# Designing a minibinder against a Phocaeicola GIY-YIG nuclease family protein

The target is a GIY-YIG nuclease family protein from Phocaeicola, or possibly one domain of it.

Target sequence: MLKEEHWSRLIKYLDKDNNDISPEINSIPDNKGGVYIFFIVGPTLPFIERYIAYIGRAQSTPYQNIRKRVKEYLRESNKVNGRHKIVELFKHWKDYLYLMYFECEDNERIVQLEGYLIHSILPPFNDDIPYKIEIKTPQKAF

Starting binder sequence: MNSLIKILLEYGENIQKFNKDFRKEYKKILKKQGKISDDEYKKELEKLFAKYGKEYNKIVLKAL

Co-folded model of the target and the binder:
Amino acid sequence: MLKEEHWSRLIKYLDKDNNDISPEINSIPDNKGGVYIFFIVGPTLPFIERYIAYIGRAQSTPYQNIRKRVKEYLRESNKVNGRHKIVELFKHWKDYLYLMYFECEDNERIVQLEGYLIHSILPPFNDDIPYKIEIKTPQKAF
Amino acid sequence: MNSLIKILLEYGENIQKFNKDFRKEYKKILKKQGKISDDEYKKELEKLFAKYGKEYNKIVLKAL
Repeated sequence: MLKEEHWSRLIKYLDKDNNDISPEINSIPDNKGGVYIFFIVGPTLPFIERYIAYIGRAQSTPYQNIRKRVKEYLRESNKVNGRHKIVELFKHWKDYLYLMYFECEDNERIVQLEGYLIHSILPPFNDDIPYKIEIKTPQKAF
Repeated sequence: MNSLIKILLEYGENIQKFNKDFRKEYKKILKKQGKISDDEYKKELEKLFAKYGKEYNKIVLKAL
């Protein structure tokens, strides 16, 4: 018997002034990993209510969880040597970022779910990672 | 089964095709960065999103 899975509600990434991490990010549990989706949402996207911009994962370990991991993106976006697509995403869209997450304690399942979602959706701000593409060739792994 | 995963199983080829086409056009806009103003760059991205928006919304809203 499988447990029902559910995605979180949509959470604004930055605070009302778009300067710092939103207080809503503290509603994310700090003791579990999982998969998360960054959406672009805003009035500058006619005819698109939510655009899937980026998909990522956080491992469930004593030192990593979804809350900790998603906060790292703001810091990375400000680095000189931050990942190009993360820097680009934040350069133009940071004020319009929202996220949803799915908690999971099983790190192997987290990796599989992230990989399946990236390959199925191909979000524009995820990098092409050539040596990871071969891990899950069949589209019906779930 | 997660409802997002279920919808991706039903519509996965359409979502992939949409994002492959979007990604292609987005890369062309990205190459203009630094060659056009930031305002023009953002406007080109908005036009790209507007071009595909109606069909994309149907798929993504069902995933909720």

All structures and binding effects here are computed, and would need experiments to confirm them.

## The two helices and the tail

Should I prioritize N19D with F49Y when choosing which binders to make? In the starting design, the current lead, binder N19 hydrogen-bonds to target Y51 and the I121 backbone. Binder F49 rests against target L45, I48, Y51 and W93.

Prediction: No, deprioritize the pair; binding is expected to fall. The variant has no reliable placement on the target. A new charge or a hydroxyl among nonpolar neighbors could be costly, but the two cannot be separated here.

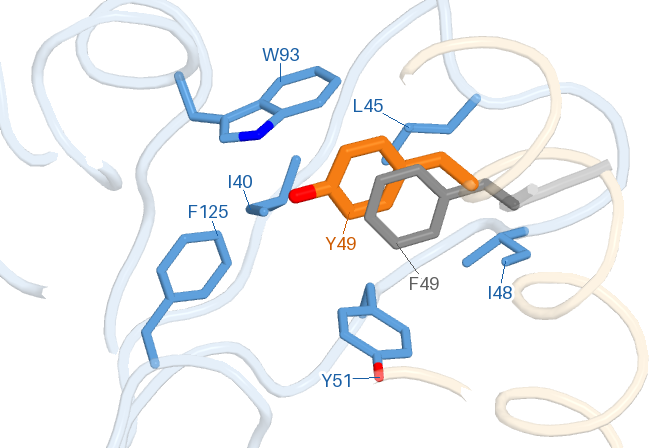
F49Y overlaid on the earlier pose near target L45, I48, Y51 and W93, with the old side chain gray, the new one orange and target residues blue. Only one of the repeated predictions is pictured each time, with dashes for its possible hydrogen bonds; only those that persist from model to model count as bonds in the text.

Would N2D disrupt binding to the target? Binder N2 touches target E5 and W7, and hydrogen-bonds to W7.

Prediction: Yes, modelled binding is weaker, and the binder's position becomes uncertain. Aspartate cannot donate a hydrogen bond as asparagine does, and in this pose it would sit near the negative target E5, which may explain the loss.

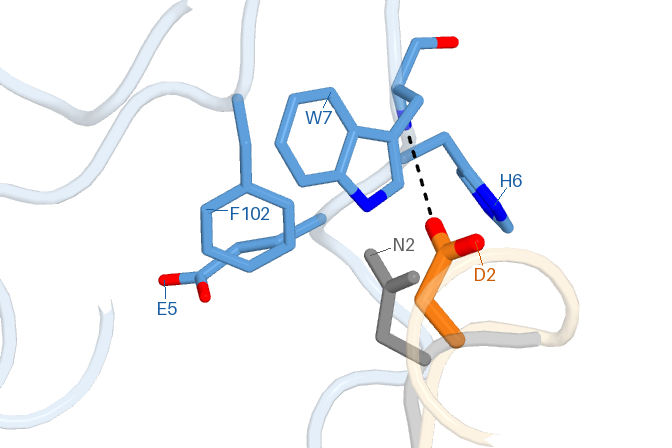
N2D beside target E5, H6, W7 and F102.

I'm worried F49L with Y56H might wreck binding. Should I be? Binder F49 covers the hydrophobic patch around target I48, while binder Y56 lies against target Y51 and hydrogen-bonds to the I52 backbone.

Prediction: Yes, binding is predicted to worsen, with no dependable pose. Both replacements are smaller, so they may leave the patch underfilled or the backbone partner out of reach.

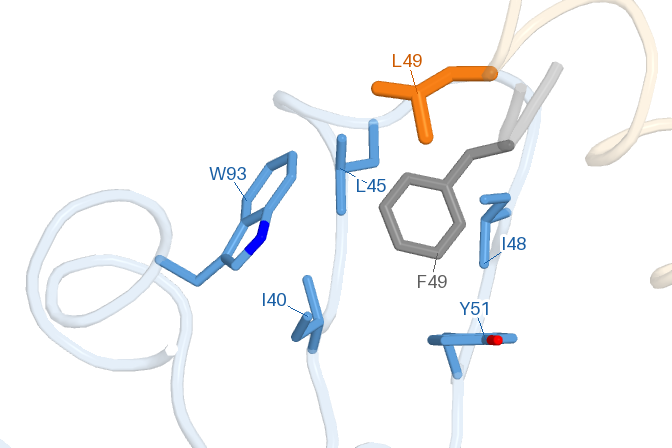
F49L among target I40, L45, I48, Y51 and W93.

Should I put K20L with L64M high on my list to make? Binder K20 touches target L122, and L64, the binder's last residue, touches target R50 and M100.

Prediction: No, move it down; computed binding drops. No clear binding arrangement emerges, so contacts cannot say whether the lost surface charge or the more flexible tail side chain is responsible.

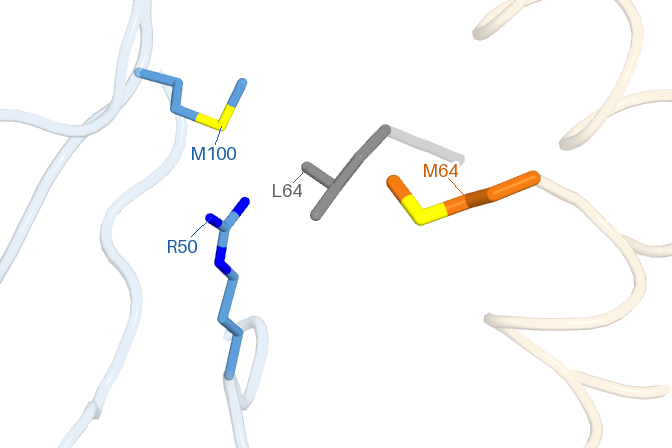
L64M overlaid on the earlier pose near target R50 and M100.

Would E46M with K54W disrupt binding? Binder E46 only grazes target T44 and P46, and binder K54 just brushes target F47.

Prediction: Yes, binding is expected to suffer, and the variant finds no convincing pose. Although the target loop is largely nonpolar, trading charged residues at its rim for greasy ones may cost helix-stabilizing interactions without providing a snug fit.

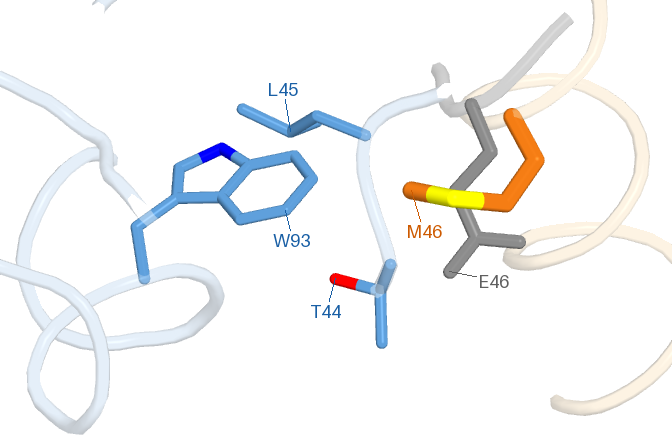
E46M near target T44, L45 and W93.

Should I worry about A50V with L64V? Binder A50 sits against target P46, and binder L64 against target R50 and M100.

Prediction: Yes, modelled binding worsens and the placement is unreliable. Valine branches close to the backbone, which could strain the helix at binder position 50 or shorten the tail's reach at 64. The starting design is still the current lead.

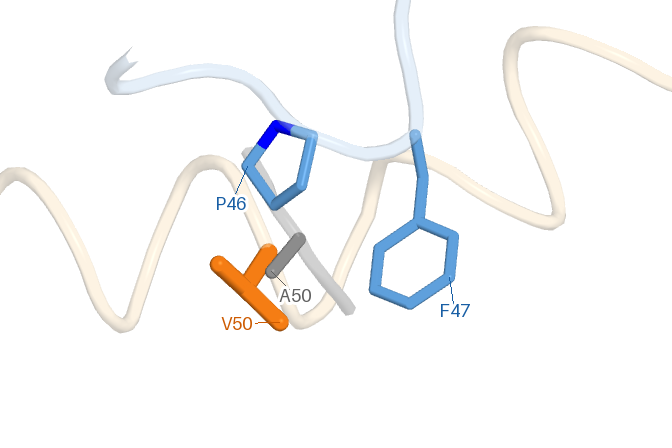
A50V next to target P46 and F47.

## Helix 1 and its neighbors

Should I prioritize N2D together with N19D? Binder N2 contacts target E5 and W7, while binder N19 bonds to target Y51 and the I121 backbone and leans on L122.

Prediction: Yes, prioritize it; predicted binding rises, and both mutations enter the current lead. The pose shifts. Binder D2 forms a salt bridge with target R109, and D19 keeps the hydrogen bond to target Y51. Binder I15 moves from target I121 to I52, Q16 gains a bond to the target S120 backbone, and R23 escapes the like charge of target K85. N2D scores poorly alone, as does N19D alongside F49Y, so the benefit may depend on the shifted pose the pair adopts.

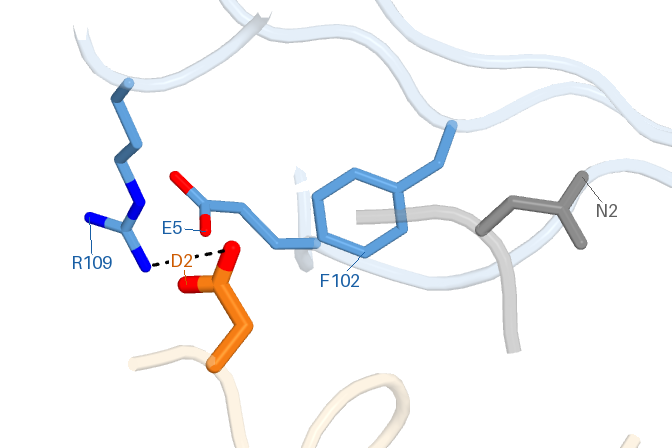
N2D near target E5, F102 and R109, with the old binder overlaid on the new pose.

Would G12L with F49R disrupt binding? Binder G12 lies at the edge of contact with target S120 and I121, and binder F49 now rests on target L45, P46 and I48.

Prediction: Yes, computed binding falls sharply, leaving no trustworthy pose. Leucine may crowd the space that glycine leaves, and arginine brings a charge to an oily patch. Either could account for the result.

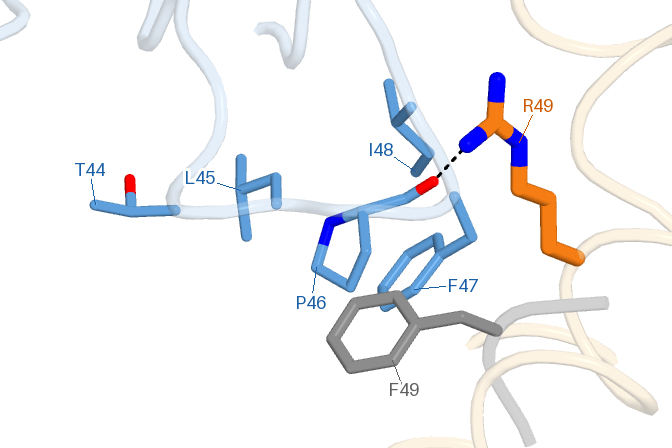
F49R beside target T44, L45, P46, F47 and I48.

I'm worried Q16M might wreck binding. Should I be? Binder Q16 hydrogen-bonds to the target S120 backbone and touches I121 and L122.

Prediction: Yes, binding is predicted to be much worse, and the binder no longer settles clearly. Methionine is about the same size but lacks the amide, suggesting that this position needs to donate a hydrogen bond to the end of the target helix.

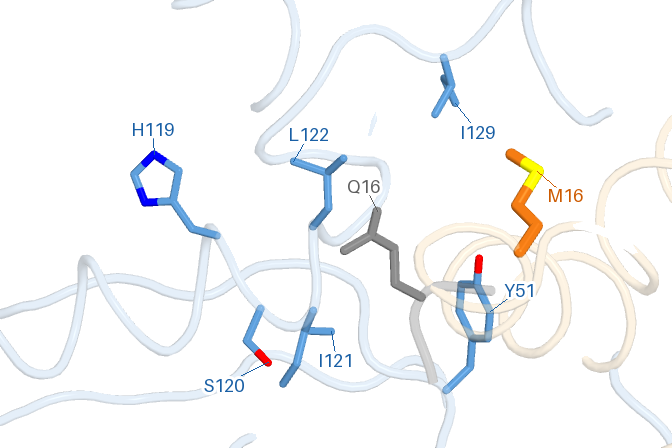
Q16M overlaid on the earlier pose near target H119, S120, I121 and L122.

Is Q16N with L64F worth making first? Binder Q16 bonds to the target S120 backbone, and in this pose binder L64 lies against target W7, I37 and F39.

Prediction: Yes, expected binding rises greatly, and the current lead takes on both mutations. The pose shifts again. Binder N16 retains an amide, now bonded to the target I121 backbone. Binder F64 keeps leucine's partners, adds target I52 and I121, and bonds through its backbone to target R50. Binder R23 also gains a bond to the target L122 backbone. The ring plausibly fills a hydrophobic pocket better, though neither mutation is tried alone.

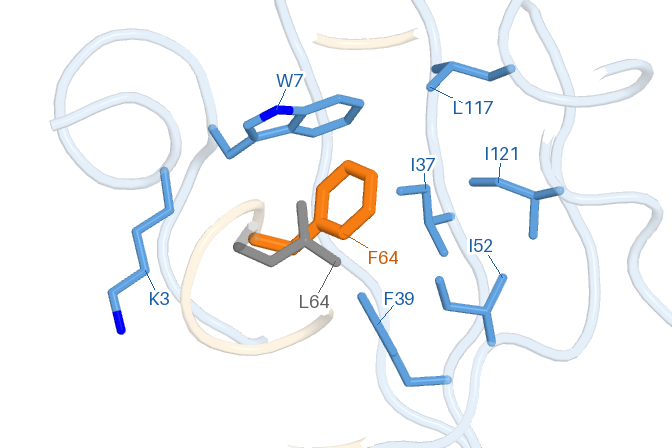
L64F among target W7, I37, F39, I52, L117 and I121.

## Helix 2 and the contacts across from it

Would K42Q disrupt binding? Binder K42 has no persistent contact with the target.

Prediction: Yes, modelled binding weakens. Q42 makes no lasting contact either, so the interface does not explain the result. An effect on the binder's own helix or overall charge is possible.

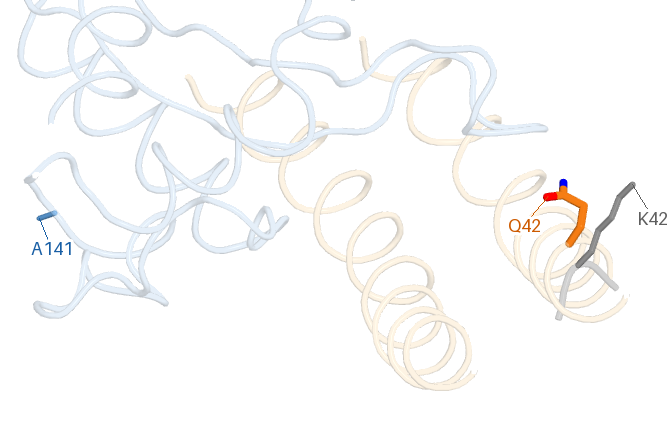
K42Q with target A141.

Should I be concerned about D19Q with A63E? Binder D19 touches and hydrogen-bonds to target Y51, while binder A63 is only loosely near target L2, K3 and W7.

Prediction: Yes, predicted binding deteriorates badly, with no well-defined pose. Glutamine may be too long for the Y51 bond that both asparagine and aspartate can make. Glutamate might instead disturb the neighboring binder F64 in its pocket.

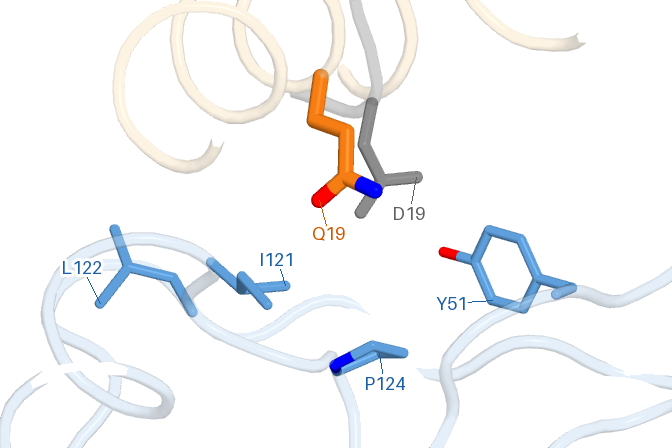
D19Q overlaid on the earlier pose near target Y51, I121, L122 and P124.

Should I prioritize D2S with L45Q? Binder D2 pairs with target R109, and binder L45 has no regular partner on the target.

Prediction: No, deprioritize it; computed binding falls a long way. In a shifted pose, binder S2 hardly reaches target R109, and binder L4, I5 and Y11 lose contacts with target H6, Y116 and L2, respectively. Binder Q45 meets target L45 and binder F49 meets target Y51, apparently without compensating. The lost salt bridge may loosen helix 1, but removing leucine could also unsettle the binder's fold.

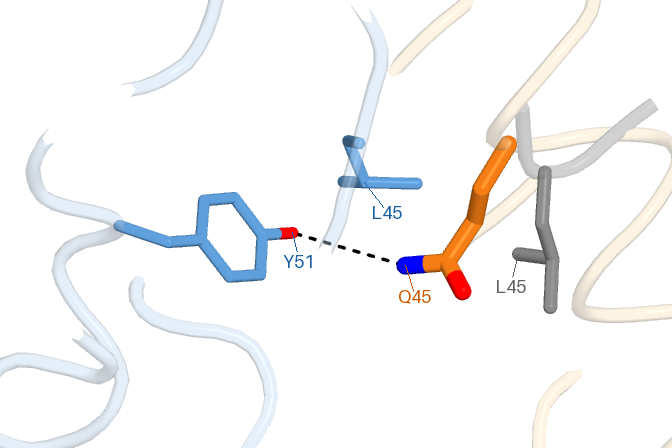
L45Q near target L45 and Y51, with the old binder overlaid on the new pose.

Would Y56F disrupt binding? Binder Y56 lies against target I48 and Y51 and hydrogen-bonds to the I52 backbone.

Prediction: Yes, binding is expected to be severely disrupted, and the pose becomes doubtful. Only the hydroxyl is removed, which points to its bond with the target strand as an anchor. The earlier variant containing Y56H is consistent with that reading.

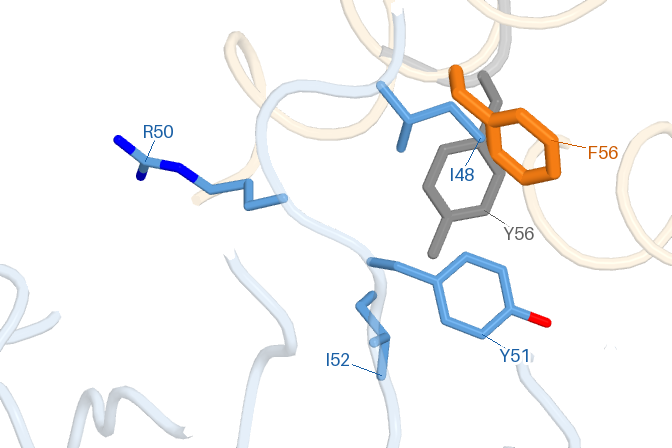
Y56F beside target I48, R50, Y51 and I52.

## Along the length of helix 1

I'm worried L8M with Y26E might wreck binding. Should I be? Binder L8 touches target L117, and binder Y26 touches target I135 and bonds to the K136 backbone.

Prediction: Yes, modelled binding is far poorer, without a credible placement. Methionine may fit less firmly than leucine, and glutamate supplies neither tyrosine's ring nor its hydrogen-bond donor. Their shares of the loss are unknown.

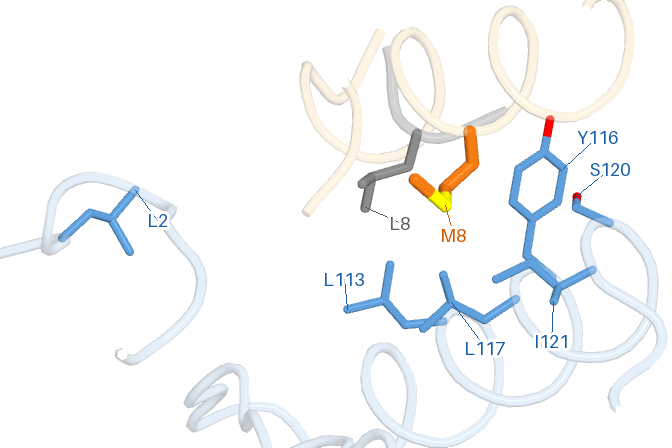
L8M near target L113, Y116, L117, S120 and I121.

Should I prioritize F18I? Binder F18 touches target Y51 in the starting design but has no consistent target contact in the current lead.

Prediction: Yes, predicted binding rises, and this variant becomes the current lead. I18 also stays clear of the target, so contacts do not explain the gain. The smaller side chain may help the binder's helices fit together.

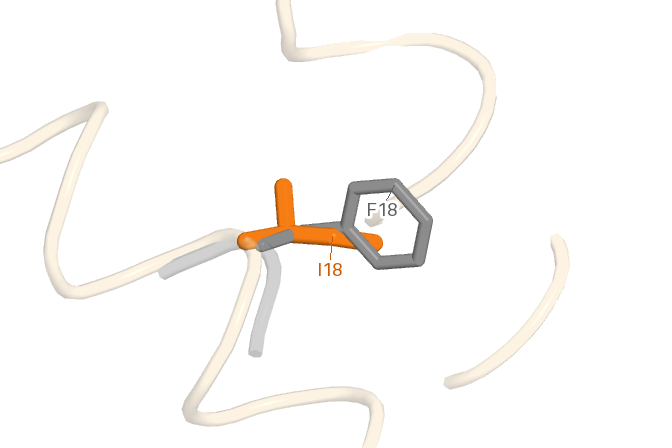
F18I, with no target residue close enough to draw.

Would L4T with I5M disrupt binding? Binder L4 rests on target H6 and F102, and binder I5 on target Y116.

Prediction: No, computed binding looks about the same, and the current lead is kept. Binder T4 only skims target E4, and binder L61 loses its backbone bond to target K3. However, binder M5 spreads across target R109, L113 and Y116, and binder M1 reaches Y116. The gains and losses may cancel.

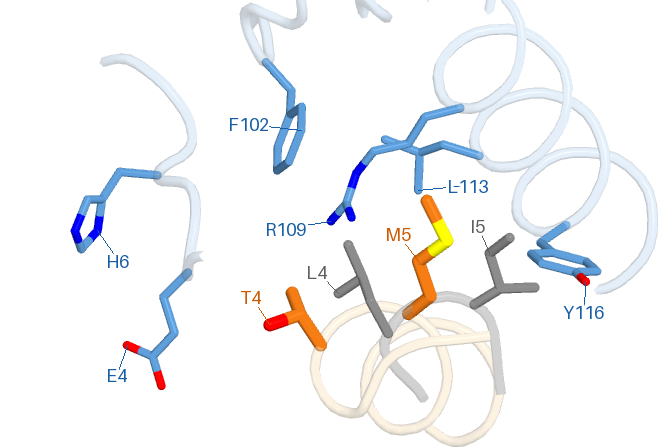
L4T and I5M near target E4, H6, F102, R109, L113 and Y116.

## What this target wants from a binder

The best design overall carries N2D, Q16N, F18I, N19D and L64F. It is predicted to bind far better than the starting design, with a confidently modelled interface.

Final binder sequence: MDSLIKILLEYGENINKIDKDFRKEYKKILKKQGKISDDEYKKELEKLFAKYGKEYNKIVLKAF

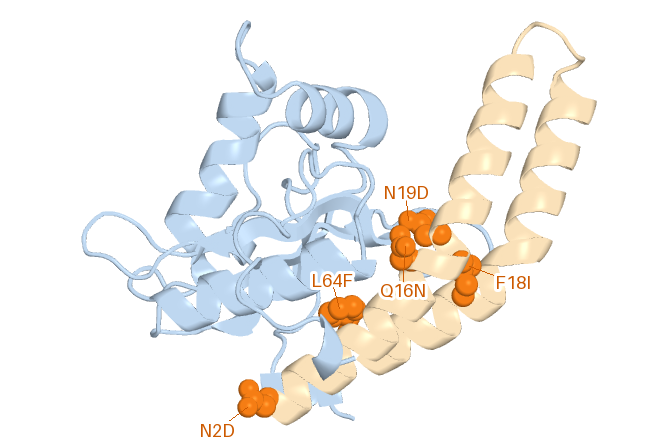
The final complex, with the target pale blue, the binder pale orange and side chains that differ from the start as orange spheres.

The predictions favor hydrophobic cover on neighboring parts of the target. Binder F64 fills the pocket formed by target W7, I37, F39, I52, L117 and I121, and binder F49 covers target L45, P46 and I48. Binder I5, L8 and L9 line target Y116 and L117. The preference for phenylalanine at 49 and 64 rests on paired mutations.

They also favor precisely placed polar groups: a tyrosine hydroxyl at binder 56 for the target I52 backbone, an amide at 16 for the I121 backbone, and a short hydrogen-bonding side chain at 19 for Y51. Aspartate at binder 2 is favored together with D19, although its salt bridge to target R109 is not evident in the final model. Away from the interface, I18 and K42 are preferred for reasons the contacts leave open.

The clearest thing to avoid, on these predictions, is removing the hydrogen-bonding group at binder 16 or 56. Paired mutations also caution against charge at binder 49, bulk at 12 and extra hydrophobic residues around the rim.